# Shaping a nanobody against a DUF6894 protein

The target is a DUF6894 domain-containing protein from the Rhizobium/Agrobacterium group.

Target sequence: MAIYFFHLRDGETFEEDTVGVELEDVDSARTEAIVAAREMLAEQITLGAPIGNPIFEVCEGDHVVIFKLVFRDILHS

Starting nanobody, numbered sequentially along the chain: QVQLVESGGGLVQAEGSLRLSCLVSGDVPSLGYMGWYRQAPGKQREFVARISGDGSTLYADSVRGRFTISKDNSKKTLYLQMGSLQPEDTAVYYCRLGIAGRYWGQGTQVTVSS

Folding the sequences together gives this model.
Amino acid sequence: MAIYFFHLRDGETFEEDTVGVELEDVDSARTEAIVAAREMLAEQITLGAPIGNPIFEVCEGDHVVIFKLVFRDILHS
Amino acid sequence: QVQLVESGGGLVQAEGSLRLSCLVSGDVPSLGYMGWYRQAPGKQREFVARISGDGSTLYADSVRGRFTISKDNSKKTLYLQMGSLQPEDTAVYYCRLGIAGRYWGQGTQVTVSS
């Protein structure tokens, strides 16, 4: 169990995740990032809003990024 | 332990106004990505509005121009000012905290009578 932070970067815009989510392991964090990204993309598409080029920068505990998830890559899966 | 509590719902006549509040408690240094959703009886939950940490907003087309989302970091509170309410706005309104979306409130009922 660890706390994972899902920071969102979109060009110059950076949205810090100050709360985090307690998850079992890094595989669980990757699954969560995919689910959250799909939800956000679906909302943007439904509303006709710009998608941009958002990326999750996922950290465990501290400031070190353990993996990144590119939202647009989810559209090809 | 993060908790979200909505308030400000109730019964209101059409064309009326309400202001919803969502108080965030627990270990939350600052409010970030937050939003409002609603669920009418027999329907799926739908997006209403969201606000990012930098203050940028997004509204569903059905509420644009009538609803205003805002937040007060010092009070750890998210707001939804609802104006020109119509019967189709009747729903349970939920607030949400987080980009990876884990924290939901219990909801507050809004009922608009004609």

The structures and binding effects described here are computed predictions, and experiments might show something different.

## The CDR loops and target Glu15 and Glu32

The first mutant of the nanobody is Gly53→Tyr/Ala100→Lys/Arg102→Lys. In CDR2, Gly53 makes a backbone hydrogen bond to target Glu15. In CDR3, Ala100 rests against target Phe6, while Arg102 touches target Val21 and forms a salt bridge with Glu32.

Predicted binding is greatly reduced, and the starting design remains the baseline. No reliable bound structure emerges, so contacts cannot show which substitution is responsible.

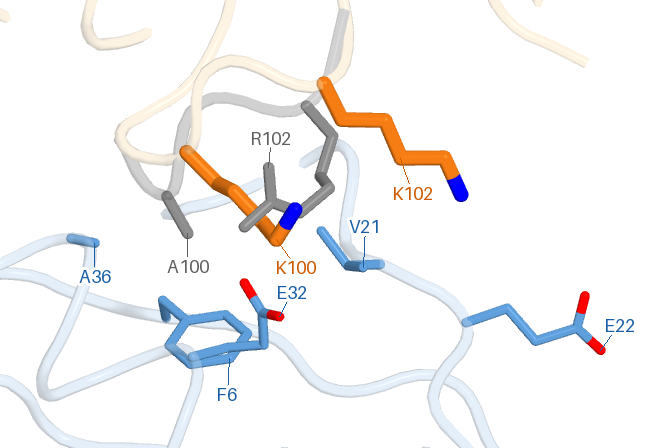
Ala100→Lys and Arg102→Lys near target Phe6, Val21 and Glu32, with old side chains gray, new ones orange and target residues blue. The close-ups each come from a single predicted structure, whose polar contacts are dashed; the text goes by what most predictions agree on, which may be fewer bonds.

Tyr33→Arg/Arg102→Gln changes the same arginine along with CDR1's Tyr33, which lies against target Glu15 and Met40 and bonds to Glu15 through its backbone.

This mutant is predicted to bind more tightly and becomes the baseline. Arg33 forms a salt bridge with target Glu15, while Gln102 keeps the contact with target Val21 but gives up Glu32. The new charge pair may be worth more than the old one, although the two substitutions are not separated here.

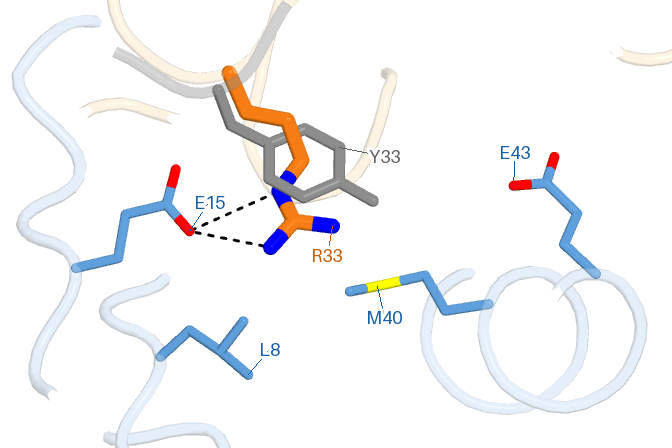
Tyr33→Arg beside target Glu15 and Met40.

Arg33→Ser/Ser52→Arg/Gln102→Arg replaces the residues now meeting target Glu15 and Val21, plus CDR2's Ser52, which only grazes Glu15.

Predicted binding is reduced. Ser33 hydrogen-bonds to target Glu15, Arg52 makes only marginal contacts, and Arg102 recovers its salt bridge with target Glu32. That recovery apparently cannot offset the missing charge pair at Glu15.

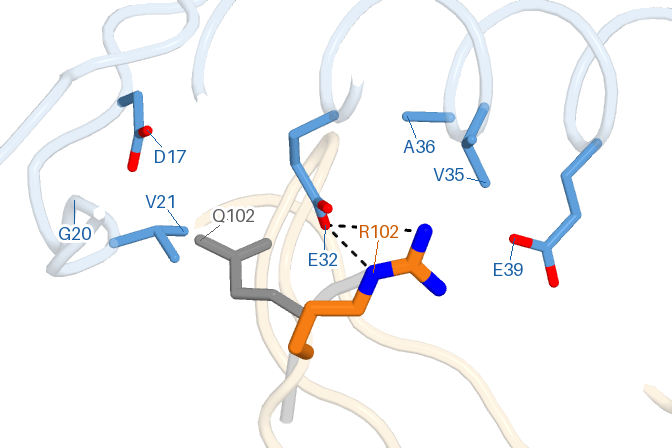
Gln102→Arg near target Val21 and Glu32.

Arg33→Leu changes only the binder's salt-bridge partner for target Glu15.

The mutant is predicted to bind more weakly. Leu33 holds that glutamate by just a backbone hydrogen bond, and hydrogen bonds to target Thr18 and Gly20 are lost elsewhere. This suggests that position 33 benefits from a positive charge, which a hydrocarbon side chain cannot supply.

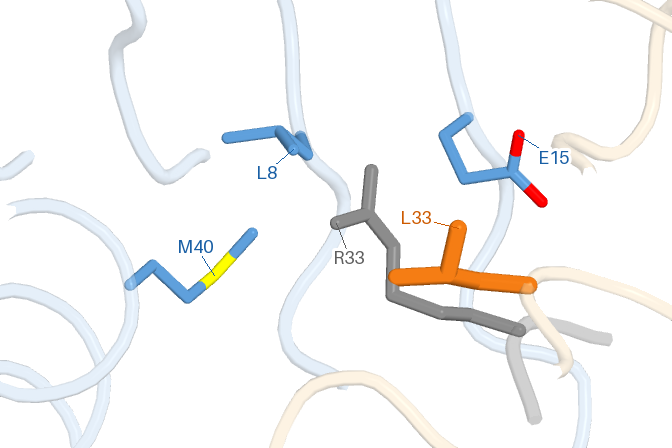
Arg33→Leu with target Leu8, Glu15 and Met40.

## Around target Leu8 and Glu43

In Pro29→Lys/Ser52→Lys/Ile99→Arg, the outgoing proline and serine skim target Thr18 and Glu15, respectively. CDR3's Ile99 nestles among target Leu8, Glu15, Asp17 and Phe56.

The combination reduces predicted binding. Lys29 finds no lasting partner. Lys52 and Arg99 both form salt bridges with target Glu15, but the binder's Gly53 loses its bond to that residue. Crowding more positive charge around one glutamate may be a poor trade for nonpolar contact with target Leu8.

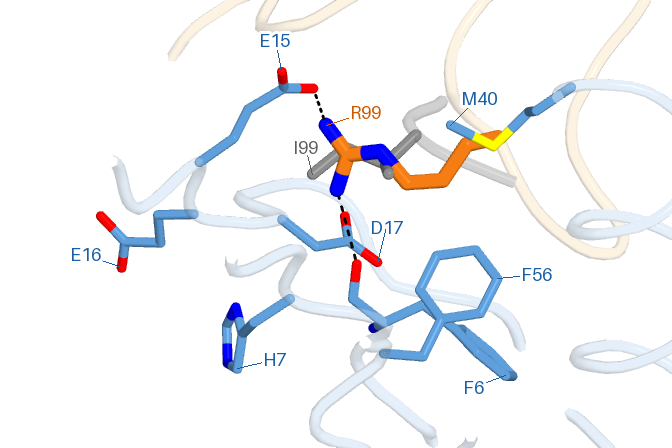
Ile99→Arg among target Phe6, Glu15 and Phe56.

Arg50→Asn/Ile99→Arg/Tyr103→His puts that CDR3 substitution in different company. CDR2's Arg50 pairs with target Glu43 and hydrogen-bonds to Gln44. CDR3's Tyr103 covers target Val19 and bonds to the backbone of Gly20.

Binding is predicted to be weaker. Asn50 falls out of contact, Arg99 turns toward target Met40 and Glu43, and His103 preserves the tyrosine's contacts. The likely costs are the loss of Arg50's interactions and of Ile99's nonpolar fit.

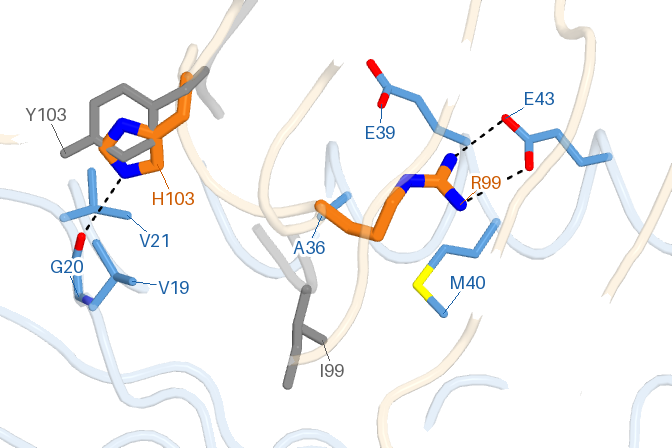
Ile99→Arg and Tyr103→His with target Val19, Gly20, Met40 and Glu43.

## The target stretch from Glu15 to Val21

Val28→Ile/Gly53→Leu/Leu58→Thr spans CDR1 and CDR2. Val28 brushes target Val19, Gly53 offers only its backbone to target Glu15, and Leu58 leans on target Leu47.

Predicted binding is improved, and all three substitutions join the baseline. Ile28 sits more firmly on target Val19, while Leu53 keeps the backbone bond and spreads across target Glu15, Glu16 and Thr18. Thr58 scarcely reaches target Leu47. The extra surface covered by the two larger side chains plausibly outweighs that loss.

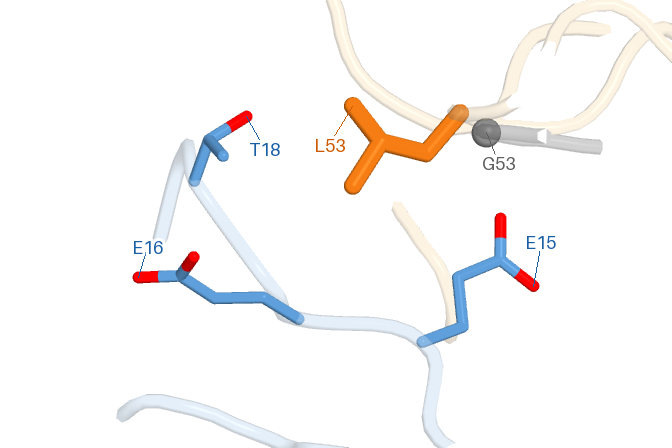
Gly53→Leu alongside target Glu15, Glu16 and Thr18.

Pro29→Ser/Tyr103→Ile alters a light contact with target Thr18 and the aromatic residue that now spans target Val19 and Val21 while bonding to Gly20.

The pair is predicted to bind more weakly. Ser29 has no stable contact, Ile103 retains only target Val19, and the binder's Ile28 slips off that valine. Isoleucine probably lacks the reach to cover this stretch, and its side chain cannot hydrogen-bond.

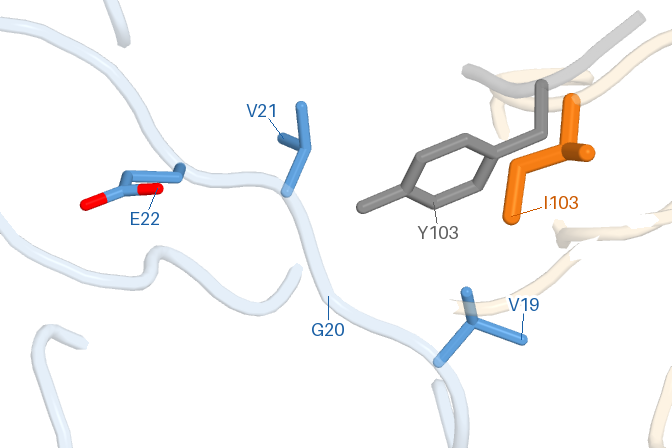
Tyr103→Ile beside target Val19, Gly20 and Val21.

Gly101→Ala adds a methyl group to a CDR3 residue with no persistent target contact.

Predicted binding is reduced. Ala101 just grazes target Gly20 and Val21, but its neighbors rearrange. Ile99 gains contact with target Met40 and Phe56, and Gln102 bonds to target Glu39. Meanwhile Arg96 loses its salt bridge to that glutamate, and both Gln102 and Tyr103 leave target Val21. Glycine may permit a loop shape that alanine disfavors.

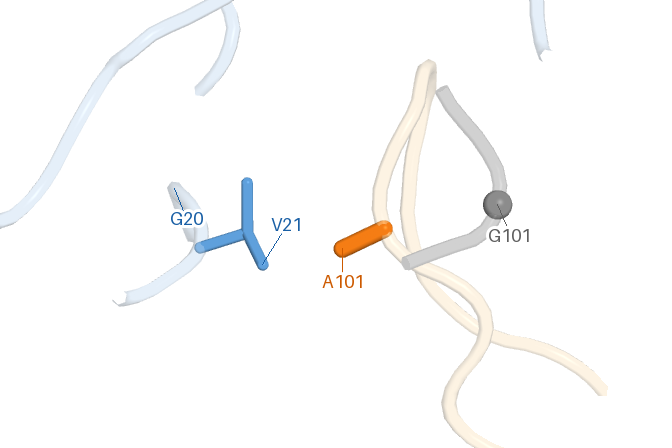
Gly101→Ala near target Gly20 and Val21.

Leu53→Arg/Tyr103→Phe replaces the leucine lying across target Glu15, Glu16 and Thr18, and removes the hydroxyl from the tyrosine bonded to target Gly20.

This mutant is expected to bind more weakly. Arg53 gains a salt bridge with target Glu16 but covers less of the loop. Phe103 keeps both target valines and loses the hydrogen bond. Either loss could outweigh the new charge pair.

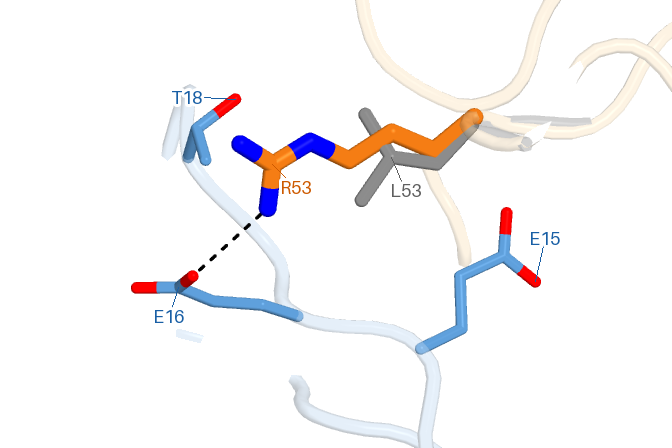
Leu53→Arg with target Glu15, Glu16 and Thr18.

## The target's helical Glu39 and Glu43

Ser52→Asn/Arg96→Phe/Gln102→Met changes the serine beside target Glu15, the CDR3 arginine paired with target Glu39, and the glutamine that now touches target Val21 and hydrogen-bonds to Asp17.

Predicted binding is sharply reduced, and the nanobody cannot be placed with confidence. Removing polar partners from two acidic residues is a possible cause, but there are no dependable new contacts to check.

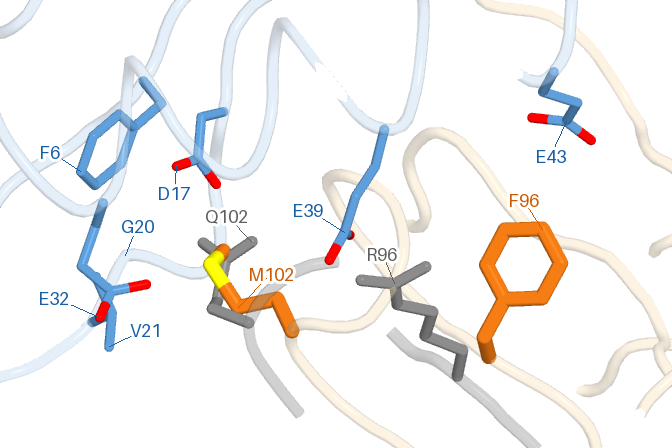
Gln102→Met and Arg96→Phe near target Asp17, Val21 and Glu39.

Arg50→Lys/Arg96→Thr/Tyr103→His alters the binder's salt-bridge partners for target Glu43 and Glu39, along with the tyrosine over target Val19 and Val21.

The mutant is predicted to bind far more weakly, again without a trustworthy complex. It shares the loss of Arg96 with the previous mutant, which hints that this charge matters without isolating it.

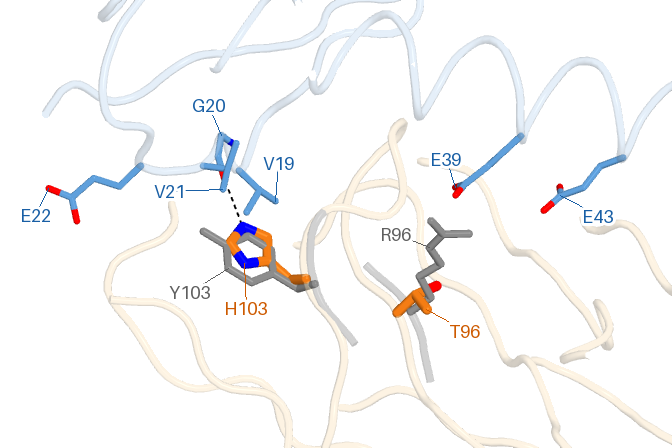
Tyr103→His and Arg96→Thr with target Val19, Val21 and Glu39.

## The target strands at Phe6, Leu8 and Glu15

Ile99→Val trims one carbon from the binder side chain touching target Leu8, Glu15 and Asp17.

Predicted binding is improved, so Val99 enters the baseline. It touches the same target residues, leaving the gain unexplained by contacts alone. A smaller branched side chain may simply fit with less strain.

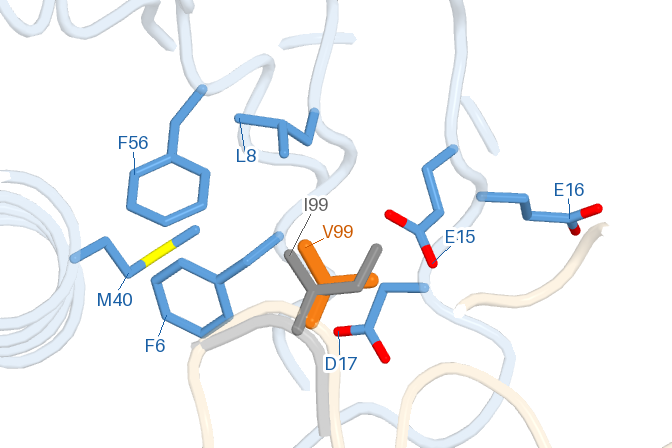
Ile99→Val among target Leu8, Glu15 and Asp17.

Arg33→Met/Leu53→His changes two partners of target Glu15: the arginine that pairs with its charge and the leucine resting on it and on Glu16.

Together they reduce predicted binding. Met33 still touches target Glu15 but cannot form a salt bridge. His53 adds a hydrogen bond to that glutamate while losing target Glu16. As with serine and leucine, a neutral residue at position 33 seems an inadequate replacement for arginine.

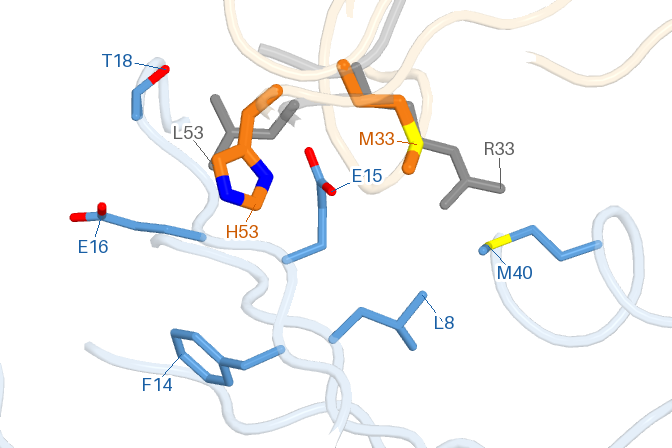
Leu53→His and Arg33→Met around target Glu15 and Glu16.

Val99→Pro puts a ring into CDR3 where valine meets target Leu8, Glu15 and Asp17.

This single substitution is predicted to make binding much weaker. Pro99 keeps only target Asp17, and other binder residues lose contacts with target Glu16, Val19 and Gly20. Proline restricts the backbone and lacks an amide hydrogen, so it probably distorts the loop.

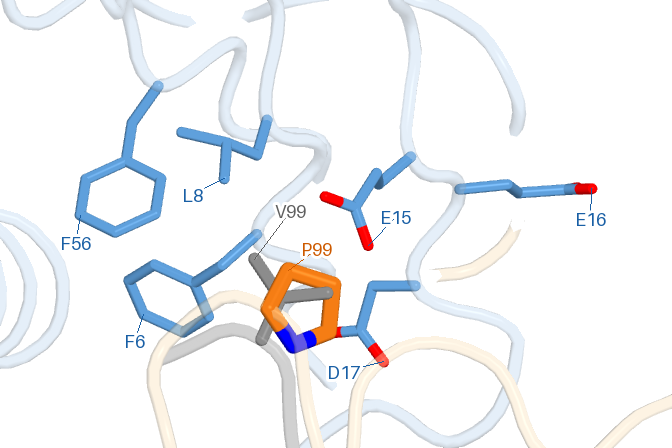
Val99→Pro with target Leu8, Glu15 and Asp17.

Ala100→Ser adds a hydroxyl to the small binder side chain facing target Phe6.

The mutant is predicted to bind more weakly. Ser100 still meets the ring, but Val99 loses contact with target Glu15 and Gln102 loses its bond to target Asp17. A polar group may be costly to bury against phenylalanine, and it may nudge its neighbors out of place.

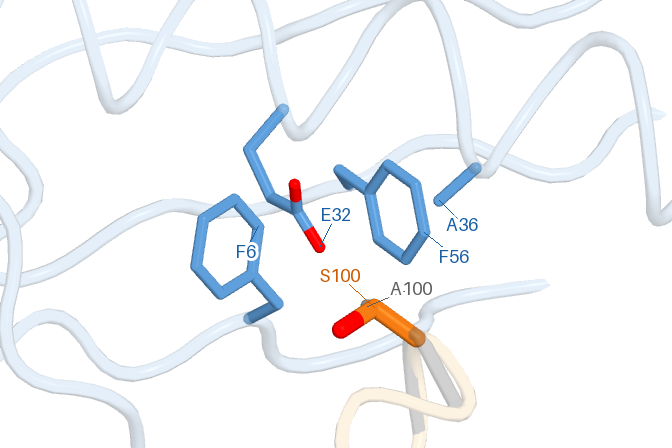
Ala100→Ser near target Phe6, Ala36 and Phe56.

## Around target Thr18 and Val19

Ser52→Gly/Leu53→Phe/Leu97→Val changes the serine grazing target Glu15, the leucine on target Glu15 and Glu16, and the CDR3 leucine against target Val19.

Predicted binding is greatly reduced. The nanobody settles in a different position, where none of the new residues holds a contact. A bulky ring, a looser backbone or a shorter reach to target Val19 could each contribute.

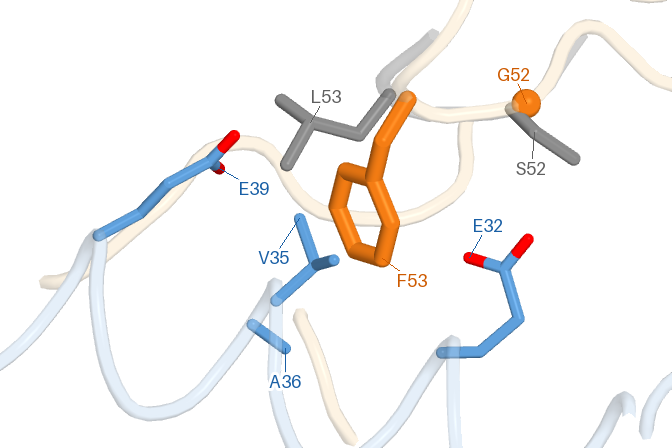
Leu53→Phe and Ser52→Gly near target Glu32, Ala36 and Glu39, with the old binder overlaid on the new pose.

Tyr103→Glu places an acid where the binder's ring covers target Val19 and Val21 and bonds to Gly20.

Binding is predicted to be weaker. Glu103 hardly reaches target Val19, while Ile28 and Leu53 lose contact with target Val19 and Glu16, respectively. A carboxylate is probably a poor match for two valines on an already acidic surface.

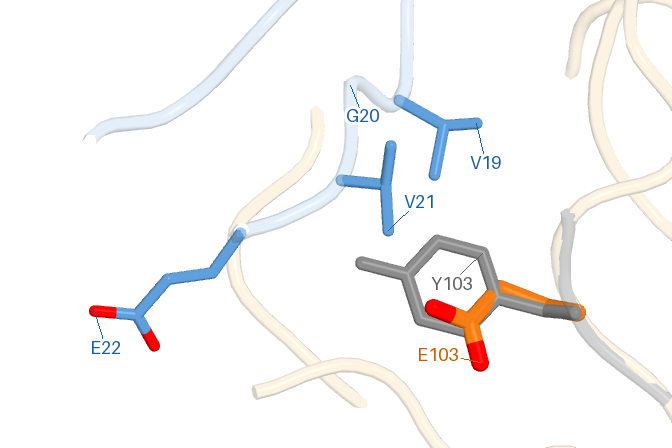
Tyr103→Glu beside target Val19, Gly20 and Val21.

Leu31→Thr/Arg96→Tyr/Tyr103→Glu combines that substitution with changes to a CDR1 leucine that brushes target Thr18 and the arginine paired with target Glu39.

The mutant is predicted to bind far more weakly, with no reliable structure to inspect. Glu103 is unfavorable alone, and losing the Arg96 salt bridge may compound the damage.

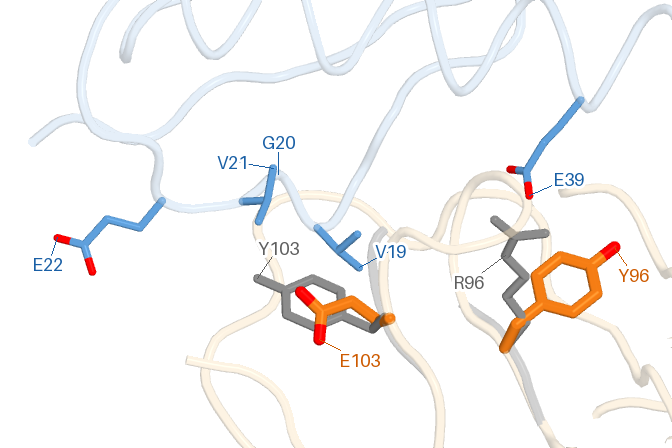
Tyr103→Glu and Arg96→Tyr near target Val19, Val21 and Glu39, with the mutant overlaid on the baseline's pose.

## What this target wants from a binder

The best design carries Val28→Ile/Tyr33→Arg/Gly53→Leu/Leu58→Thr/Ile99→Val/Arg102→Gln. It is predicted to bind much more tightly than the starting nanobody, and its interface is modelled with confidence.

Final sequence: QVQLVESGGGLVQAEGSLRLSCLVSGDIPSLGRMGWYRQAPGKQREFVARISLDGSTTYADSVRGRFTISKDNSKKTLYLQMGSLQPEDTAVYYCRLGVAGQYWGQGTQVTVSS

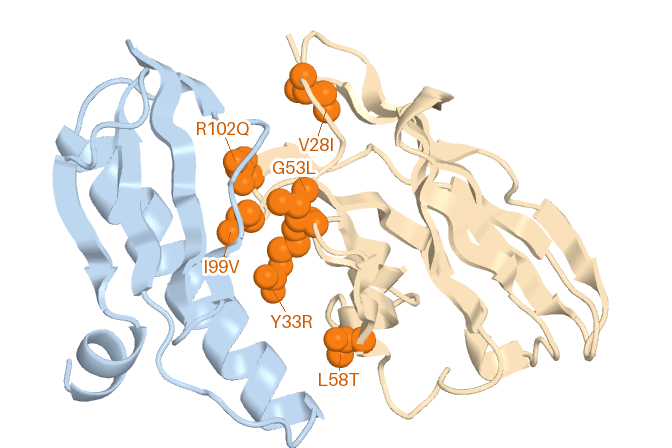
The whole final complex, with the target pale blue, the binder pale orange and the side chains that differ from the start as orange spheres.

The predictions favor well-placed positive charges. The binder's Arg33, Arg50 and Arg96 pair with target Glu15, Glu43 and Glu39, respectively, although only Arg33 is tested alone. Framework residues Tyr37 and Phe47 add contact around target Glu43.

They also favor closely fitted nonpolar side chains: valine at binder position 99 against target Leu8, and alanine at 100 against target Phe6, with glycine following at 101. Along the target stretch from Glu15 to Val21, the binder's Ile28, Leu53 and Leu97 provide aliphatic cover, while Gln102 and Tyr103 combine surface contact with hydrogen bonds.

The changes to avoid, according to these predictions, are a neutral residue at binder position 33, proline at 99, a hydroxyl at 100, even a methyl at 101, and an acid at 103. Every combination that removes Arg50 or Arg96 also fares worse, as does every one that adds a positive charge at 52, 53, 99 or 100. Acidic as this surface is, an extra salt bridge does not appear to repay a disrupted fit.